Designing a nanobody against a bacterial nuclear transport factor 2 family protein

Target sequence: MMQSNKEIAVSFLKDVSSGNVFEAYEKYASIEFKHHNLYYKGDLISLRNGMYESQQNFPHKILEVKQIIAEGDTVMTHSHVKLKQDDLGFILAHIFKIKDGKIIELWDFGQVIIENSPNENGPF

Starting nanobody, numbered sequentially along the chain: QVQLQESGGGLVQAGGSLRLSCAASERTSVNDFMGWFRQAPGREREFLAQISWDGTRIYYAESVKDRTTISRDNAKNTVYLEMNNLNADDTGIYFCAAAEGPFALGRAAFDYWGQGTQVTVSS

Predicted complex (target, then binder):
Amino acid sequence: MMQSNKEIAVSFLKDVSSGNVFEAYEKYASIEFKHHNLYYKGDLISLRNGMYESQQNFPHKILEVKQIIAEGDTVMTHSHVKLKQDDLGFILAHIFKIKDGKIIELWDFGQVIIENSPNENGPF
Amino acid sequence: QVQLQESGGGLVQAGGSLRLSCAASERTSVNDFMGWFRQAPGREREFLAQISWDGTRIYYAESVKDRTTISRDNAKNTVYLEMNNLNADDTGIYFCAAAEGPFALGRAAFDYWGQGTQVTVSS
Repeated sequence: MMQSNKEIAVSFLKDVSSGNVFEAYEKYASIEFKHHNLYYKGDLISLRNGMYESQQNFPHKILEVKQIIAEGDTVMTHSHVKLKQDDLGFILAHIFKIKDGKIIELWDFGQVIIENSPNENGPF
Repeated sequence: QVQLQESGGGLVQAGGSLRLSCAASERTSVNDFMGWFRQAPGREREFLAQISWDGTRIYYAESVKDRTTISRDNAKNTVYLEMNNLNADDTGIYFCAAAEGPFALGRAAFDYWGQGTQVTVSS
């Protein structure tokens, strides 16, 4: 059964944020995967290991996808990430390029949610 | 360019407590994190705790959260680590670190490191 590109992106994010980091990359990442997270080398193994370290440091992480848009082979997700239950959290966006049911390229970027923001509309 | 200096290490009896300090040479941005890591002999540096500039975001490694407190005094540009109920597995070099970005989710995100202070737990 084929998953849509949106379903692949969401399933990948769910798995990496719930402790199944190696399984997520095995299932959804292409052998030619590359990424643009500026804290790591751009290869699959470096980011996978970084995500695994994050999961070990923050085993109760919660990721909720708030919006998702897809066009062609590109998917963008807009998520609320908390490192623990009572966390105010972070805004995190991911951009995926997906080919033949596998993620071939990933970007991420985000914003810390501040407590006394002048923006009455909030982060979402 | 921030420089970090740890102090407060030394020999501690098992069951005792440690209190470490990390003085930073200059203020980082309000969204930056400062944190503590440790390195046991033959092991990689492991995350212990981190705290945001304004003190509102505090995170602990699960393995130590019940006995560890991170705090900061921004007037002194200093971050502190307290850890209670020490045992032999707590022996190692304790490092202070600072991240210049809003997301410090692992050691790779920390741009600045102190030289470390040795903590040795004796039986």

Every structure and binding outcome here comes from prediction, not measurement.

1. What does P102A do in the binder's CDR3 loop? Computed binding stays about level, so the starting design remains the parent, the design on which the next change is made. Pro102 rests against target Val112, whereas alanine only grazes target Tyr39, Phe90 and Val112. Binder Phe103 also loses its contact with target Gln111. These contacts seem to contribute little in this design.

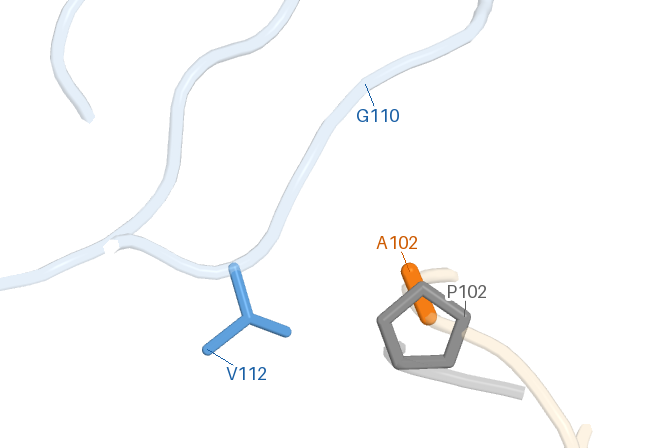
P102A is shown near target Gly110 and Val112, with the old side chain gray, the new one orange and target residues blue. Only one of the repeated predictions is pictured each time, with dashes for its possible hydrogen bonds; the text follows the consensus of the predictions, so the two can differ.

2. What happens when two CDR3 glycines gain side chains through G101W and G106K? Predicted binding hardly moves, and neither change is kept. Trp101, despite its bulk, only brushes target Tyr39, as glycine does. Lys106 trades faint contacts with target Glu53 and Asn57 for packing against Tyr40. Elsewhere, binder Phe33 reaches target Val112, but binder Phe47 and Phe103 each lose some packing, so gains and losses may cancel.

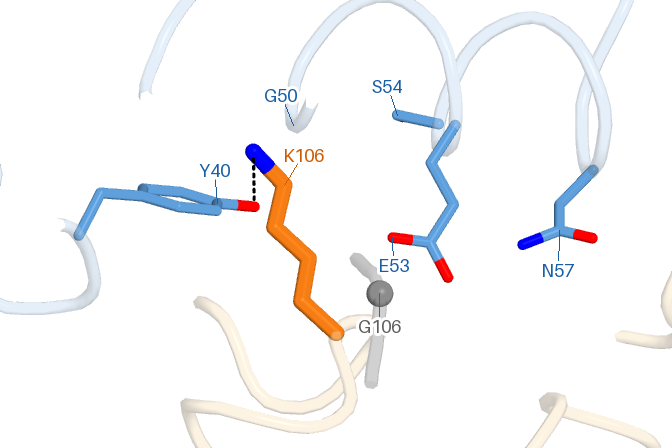
G106K is shown with target Tyr40, Gly50, Glu53, Ser54 and Asn57.

3. How does CDR3 fare with L105F and R107K? The pair is predicted to boost binding, and this design becomes the parent. Phe105 keeps leucine's contact with target Leu83, reaches target Phe90 and forms a backbone hydrogen bond to target Asn57. Lys107 preserves arginine's salt bridge and backbone hydrogen bond to target Glu53. An aromatic ring plausibly suits the hydrophobic Leu83 and Phe90, but the trial cannot assign the gain to either change.

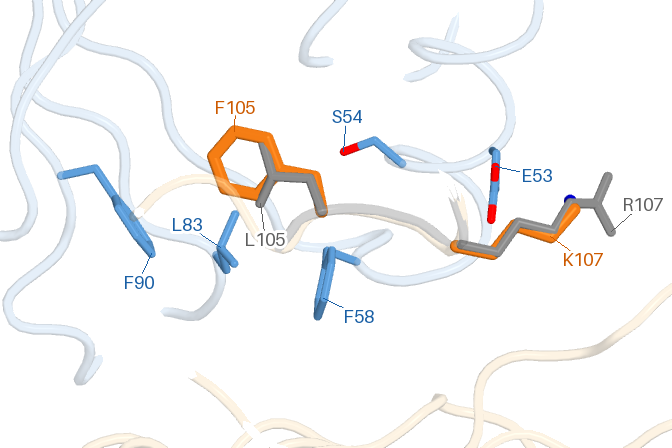
L105F and R107K appear with target Glu53, Ser54, Phe58, Leu83 and Phe90.

4. What about G106T, between those two positions? Computed binding goes up, and Thr106 is carried forward. Glycine only skims target Glu53 and Asn57. Threonine packs against Glu53 and Ser54 on a target helix and hydrogen-bonds to Tyr40 in a target loop. Its hydroxyl and small branched shape appear to suit this polar patch, outweighing the lost contact between binder Glu62 and target Pro59.

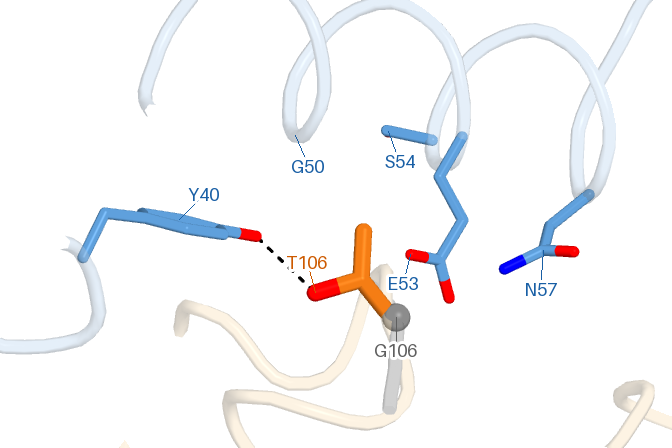
G106T is drawn among target Tyr40, Gly50, Glu53, Ser54 and Asn57.

5. What follows from I58L and Y59I in CDR2? Together they are predicted to diminish binding sharply, and the parent stands. In the parent, Ile58 makes a backbone hydrogen bond to target Lys84. Tyr59 lies against target Phe58, Leu83, Lys84, Asp87 and Phe90, and hydrogen-bonds to Asp87. The variant cannot be placed reliably on the target, so its contacts are unknown. Losing tyrosine's broad ring and hydroxyl is a likely cause, although I58L may contribute.

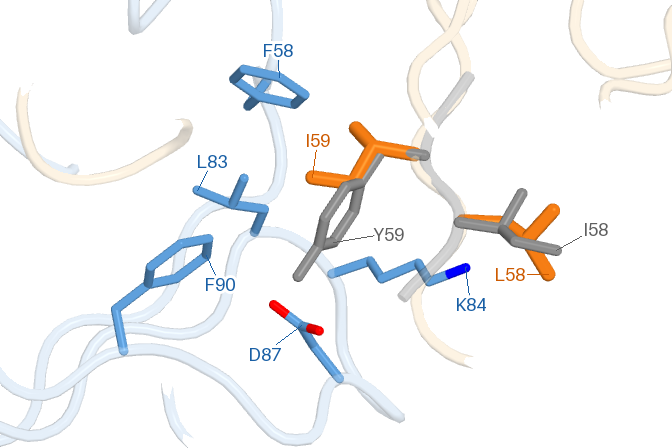
Y59I and I58L are laid onto the parent's pose beside target Phe58, Leu83, Lys84, Asp87 and Phe90.

6. Does reversing a CDR3 charge with E100R matter? Computed binding is essentially unchanged, so Glu100 stays. The glutamate has no consistent partner on the target, and arginine barely reaches target Tyr39. Charge probably matters little this far toward the edge of the interface.

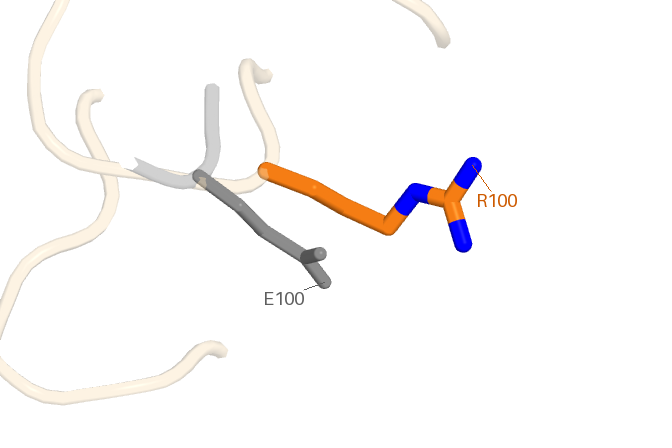
E100R is shown with no target residue close enough to draw.

7. And the opposite reversal, K107E, in the same loop? Computed binding goes down steeply, and the parent keeps Lys107. The backbone hydrogen bond to target Glu53 survives, but the salt bridge gives way to two negative charges close together. Since arginine and lysine both form that bridge, the likely explanation is that attraction has turned into repulsion.

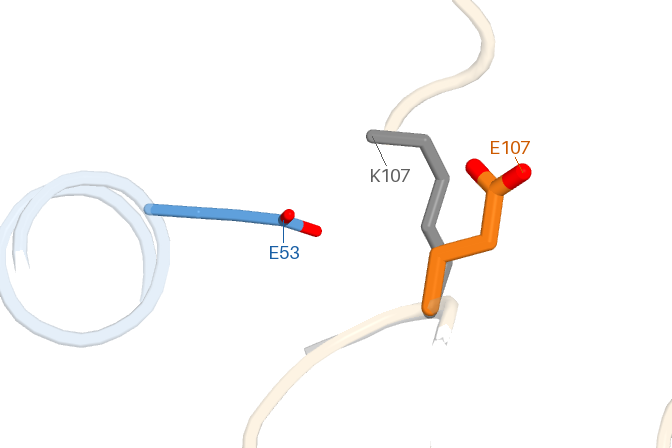
K107E is shown beside target Glu53.

8. What does a hydrophobic side chain do in CDR2, with T56L? Predicted binding holds steady, and the change is set aside. Threonine and leucine both make only glancing contact with target Glu115, which suggests that the larger side chain finds nothing useful to pack against.

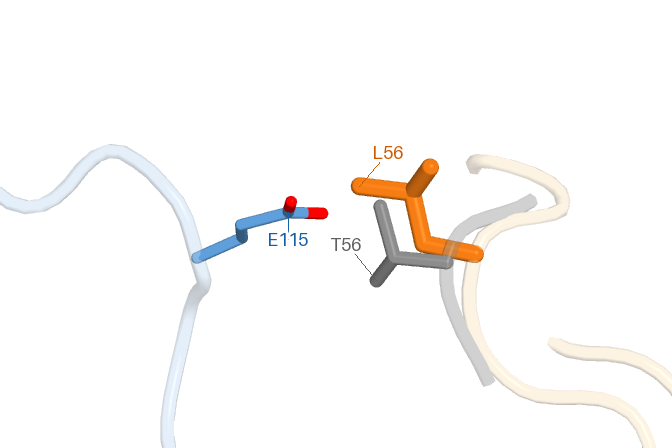
T56L appears with target Glu115.

9. How does the design respond to A109Q in CDR3? The change is predicted to boost binding and joins the parent. Alanine and glutamine both sit against target Tyr39, and no new hydrogen bond appears. A longer side chain might cover the ring more fully, but the contacts do not explain the gain.

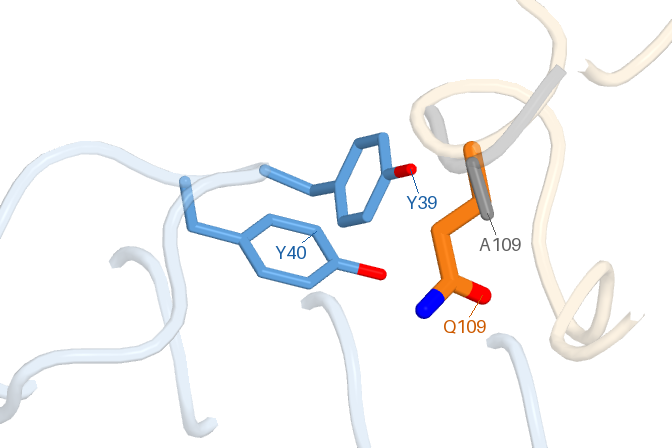
A109Q is drawn with target Tyr39 and Tyr40.

10. What if two CDR3 phenylalanines are replaced through F103G and F105H? Computed binding goes far down, and both changes are discarded. Phe103 lies across the target's strand residues Phe90, Leu92, Gly110 and Gln111, whereas glycine merely grazes Val112. His105 retains the backbone hydrogen bond to target Asn57 and the packing against Phe58 and Leu83, but loses Phe90. The binder shifts, and its Pro102 now meets target Phe90. Lost hydrophobic packing probably drives the decline, though each change's share is unknown.

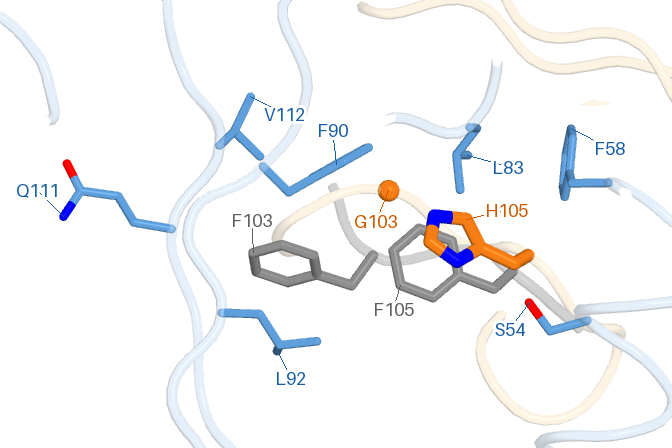
F105H and F103G appear with target Ser54, Phe58, Leu83, Phe90, Leu92, Gln111 and Val112.

11. What comes of pairing R57K in CDR2 with F105L? Predicted binding is much the same, so the parent is retained. Lys57 still touches target Val112 and hydrogen-bonds to the Ile113 backbone, but lacks arginine's salt bridge to Asp87 and bond to the Gly89 backbone. Leu105 keeps target Asn57, Phe58 and Leu83 as partners while losing Phe90. New contacts from binder Pro102 to target Gly110 and Gln111 may compensate. The result cautions against treating the Phe105 ring as essential.

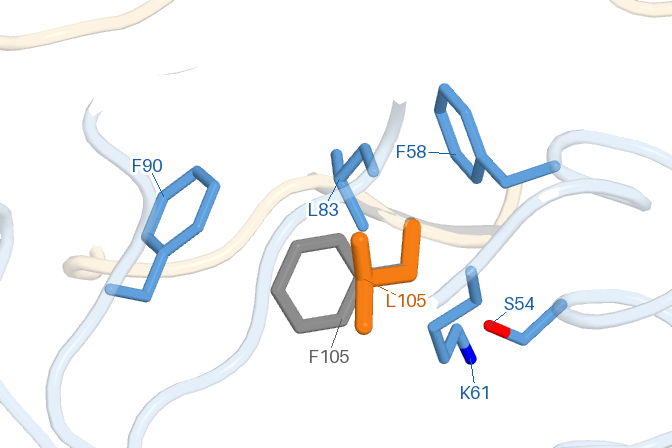
F105L is shown with target Ser54, Phe58, Lys61, Leu83 and Phe90.

12. Where do F103Q and T106K take the design? They are predicted to diminish binding greatly, and neither is adopted. No dependable pose emerges, so any explanation rests on the parent's contacts. Glutamine puts a polar group where Phe103 meets target Phe90 and Leu92, while lysine replaces the threonine that bonds to target Tyr40. Lys106 is tolerated in trial 2, but there it replaces glycine, so both changes could be costly here.

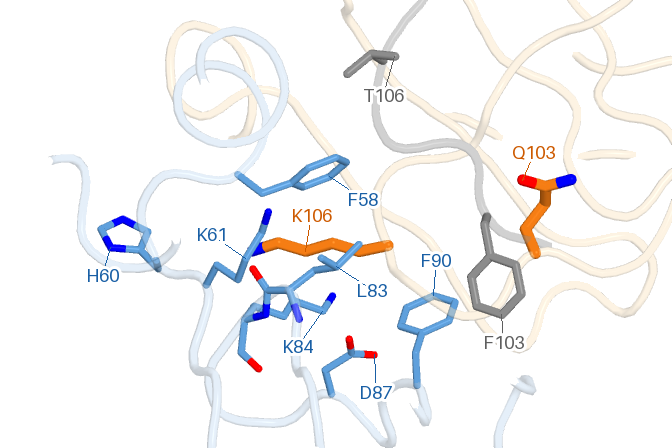
F103Q and T106K are laid onto the parent's pose, with target Phe58, His60, Lys61, Leu83, Lys84, Asp87 and Phe90 drawn.

13. What is the effect of W53Y in CDR2 together with F103L? Computed binding goes up, and both changes pass into the parent. Neither tryptophan nor tyrosine at binder position 53 makes lasting contact with the target. Leu103 keeps the packing against target Phe90, Leu92 and Gly110, while target Gln111 now meets binder Pro102. Binder Phe33 gains contact with target Val112, and binder Asp111 hydrogen-bonds to target Tyr39. A smaller hydrophobic residue may let its neighbours settle closer, but an indirect effect of W53Y cannot be excluded.

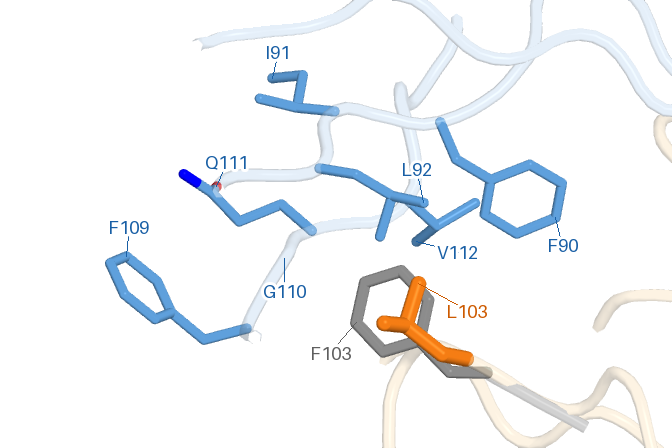
F103L is drawn with target Phe90, Ile91, Leu92, Phe109, Gly110, Gln111 and Val112.

14. How does D111Q play out near the end of CDR3? Computed binding goes down, so Asp111 stays. Its hydrogen bond to target Tyr39 dwindles to a faint touch with glutamine, and binder Asn31 loses contact with target Val112. Glutamine can form hydrogen bonds too, but the shorter, charged aspartate seems better placed to accept one here.

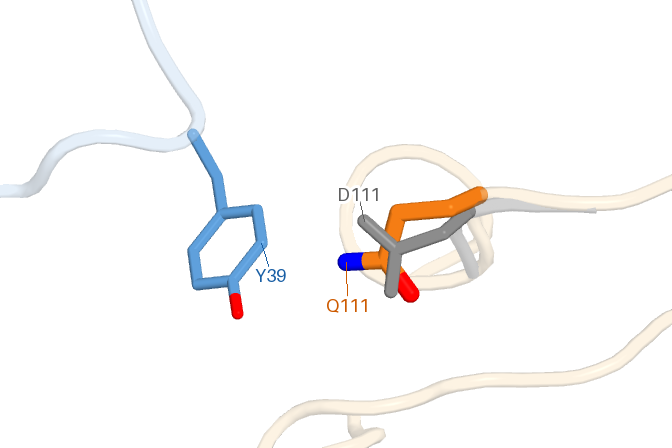
D111Q is shown beside target Tyr39.

15. What does F33L do in CDR1? It is predicted to diminish binding and is not kept. Phe33 packs against target Phe90 and Val112, whereas leucine makes no persistent contact. Binder Asn31 and Tyr59 also lose some packing, Pro102 switches from target Gln111 to Val112, and Leu103 picks up target Leu83. Leucine apparently lacks the reach or flat surface that this position needs.

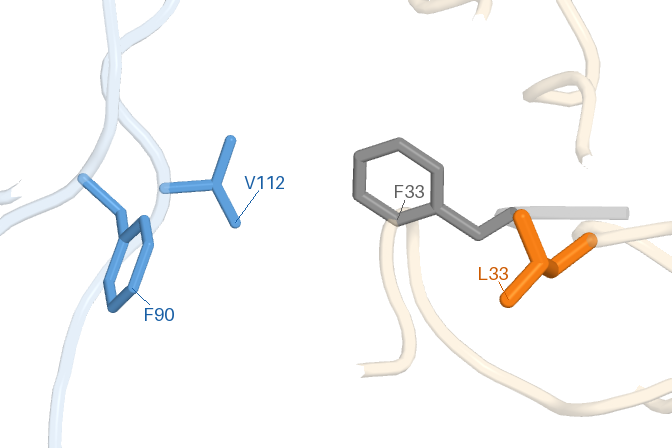
F33L appears with target Phe90 and Val112.

The best design overall comes from trial 13 and carries W53Y, F103L, L105F, G106T, R107K and A109Q. Its predicted binding is far better than that of the starting nanobody, and its interface is modelled with confidence.

Final sequence: QVQLQESGGGLVQAGGSLRLSCAASERTSVNDFMGWFRQAPGREREFLAQISYDGTRIYYAESVKDRTTISRDNAKNTVYLEMNNLNADDTGIYFCAAAEGPLAFTKAQFDYWGQGTQVTVSS

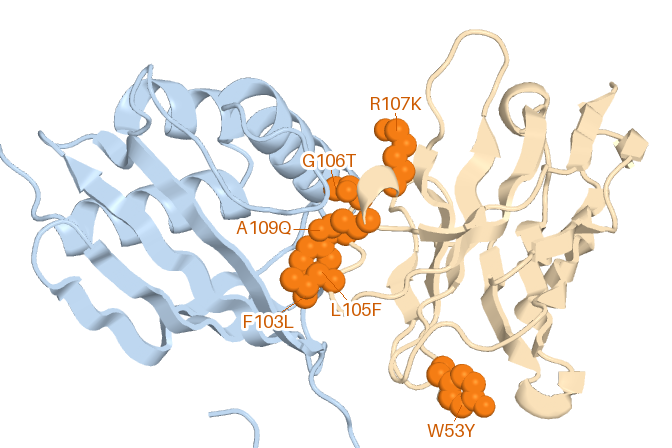
The final complex shows the target in pale blue and the binder in pale orange, with side chains that differ from the start as orange spheres.

The predictions favor a binder that covers the target's hydrophobic surface at Phe58, Leu83, Phe90, Leu92 and Val112 using all three CDR loops. On the binder, that means an aromatic ring at 33, probably tyrosine at 59, where it also bonds to target Asp87, and sizeable hydrophobic residues at 103 and 105. Leucine and phenylalanine are each accommodated at those last two positions, with Leu103 and Phe105 in the best design.

Around this core, the predictions favor matched polar partners: binder Thr106 for target Tyr40, a positive charge at 107 for target Glu53, and Gln109 and Asp111 for target Tyr39. They argue against a negative charge at 107, leucine at 33 and glutamine at 111. Removing binder Tyr59 or putting glycine or a polar residue at 103 also looks costly, though that evidence comes from paired changes. Binder positions 56, 100 and 101 scarcely reach the target, and the changes tried there bring no predicted gain.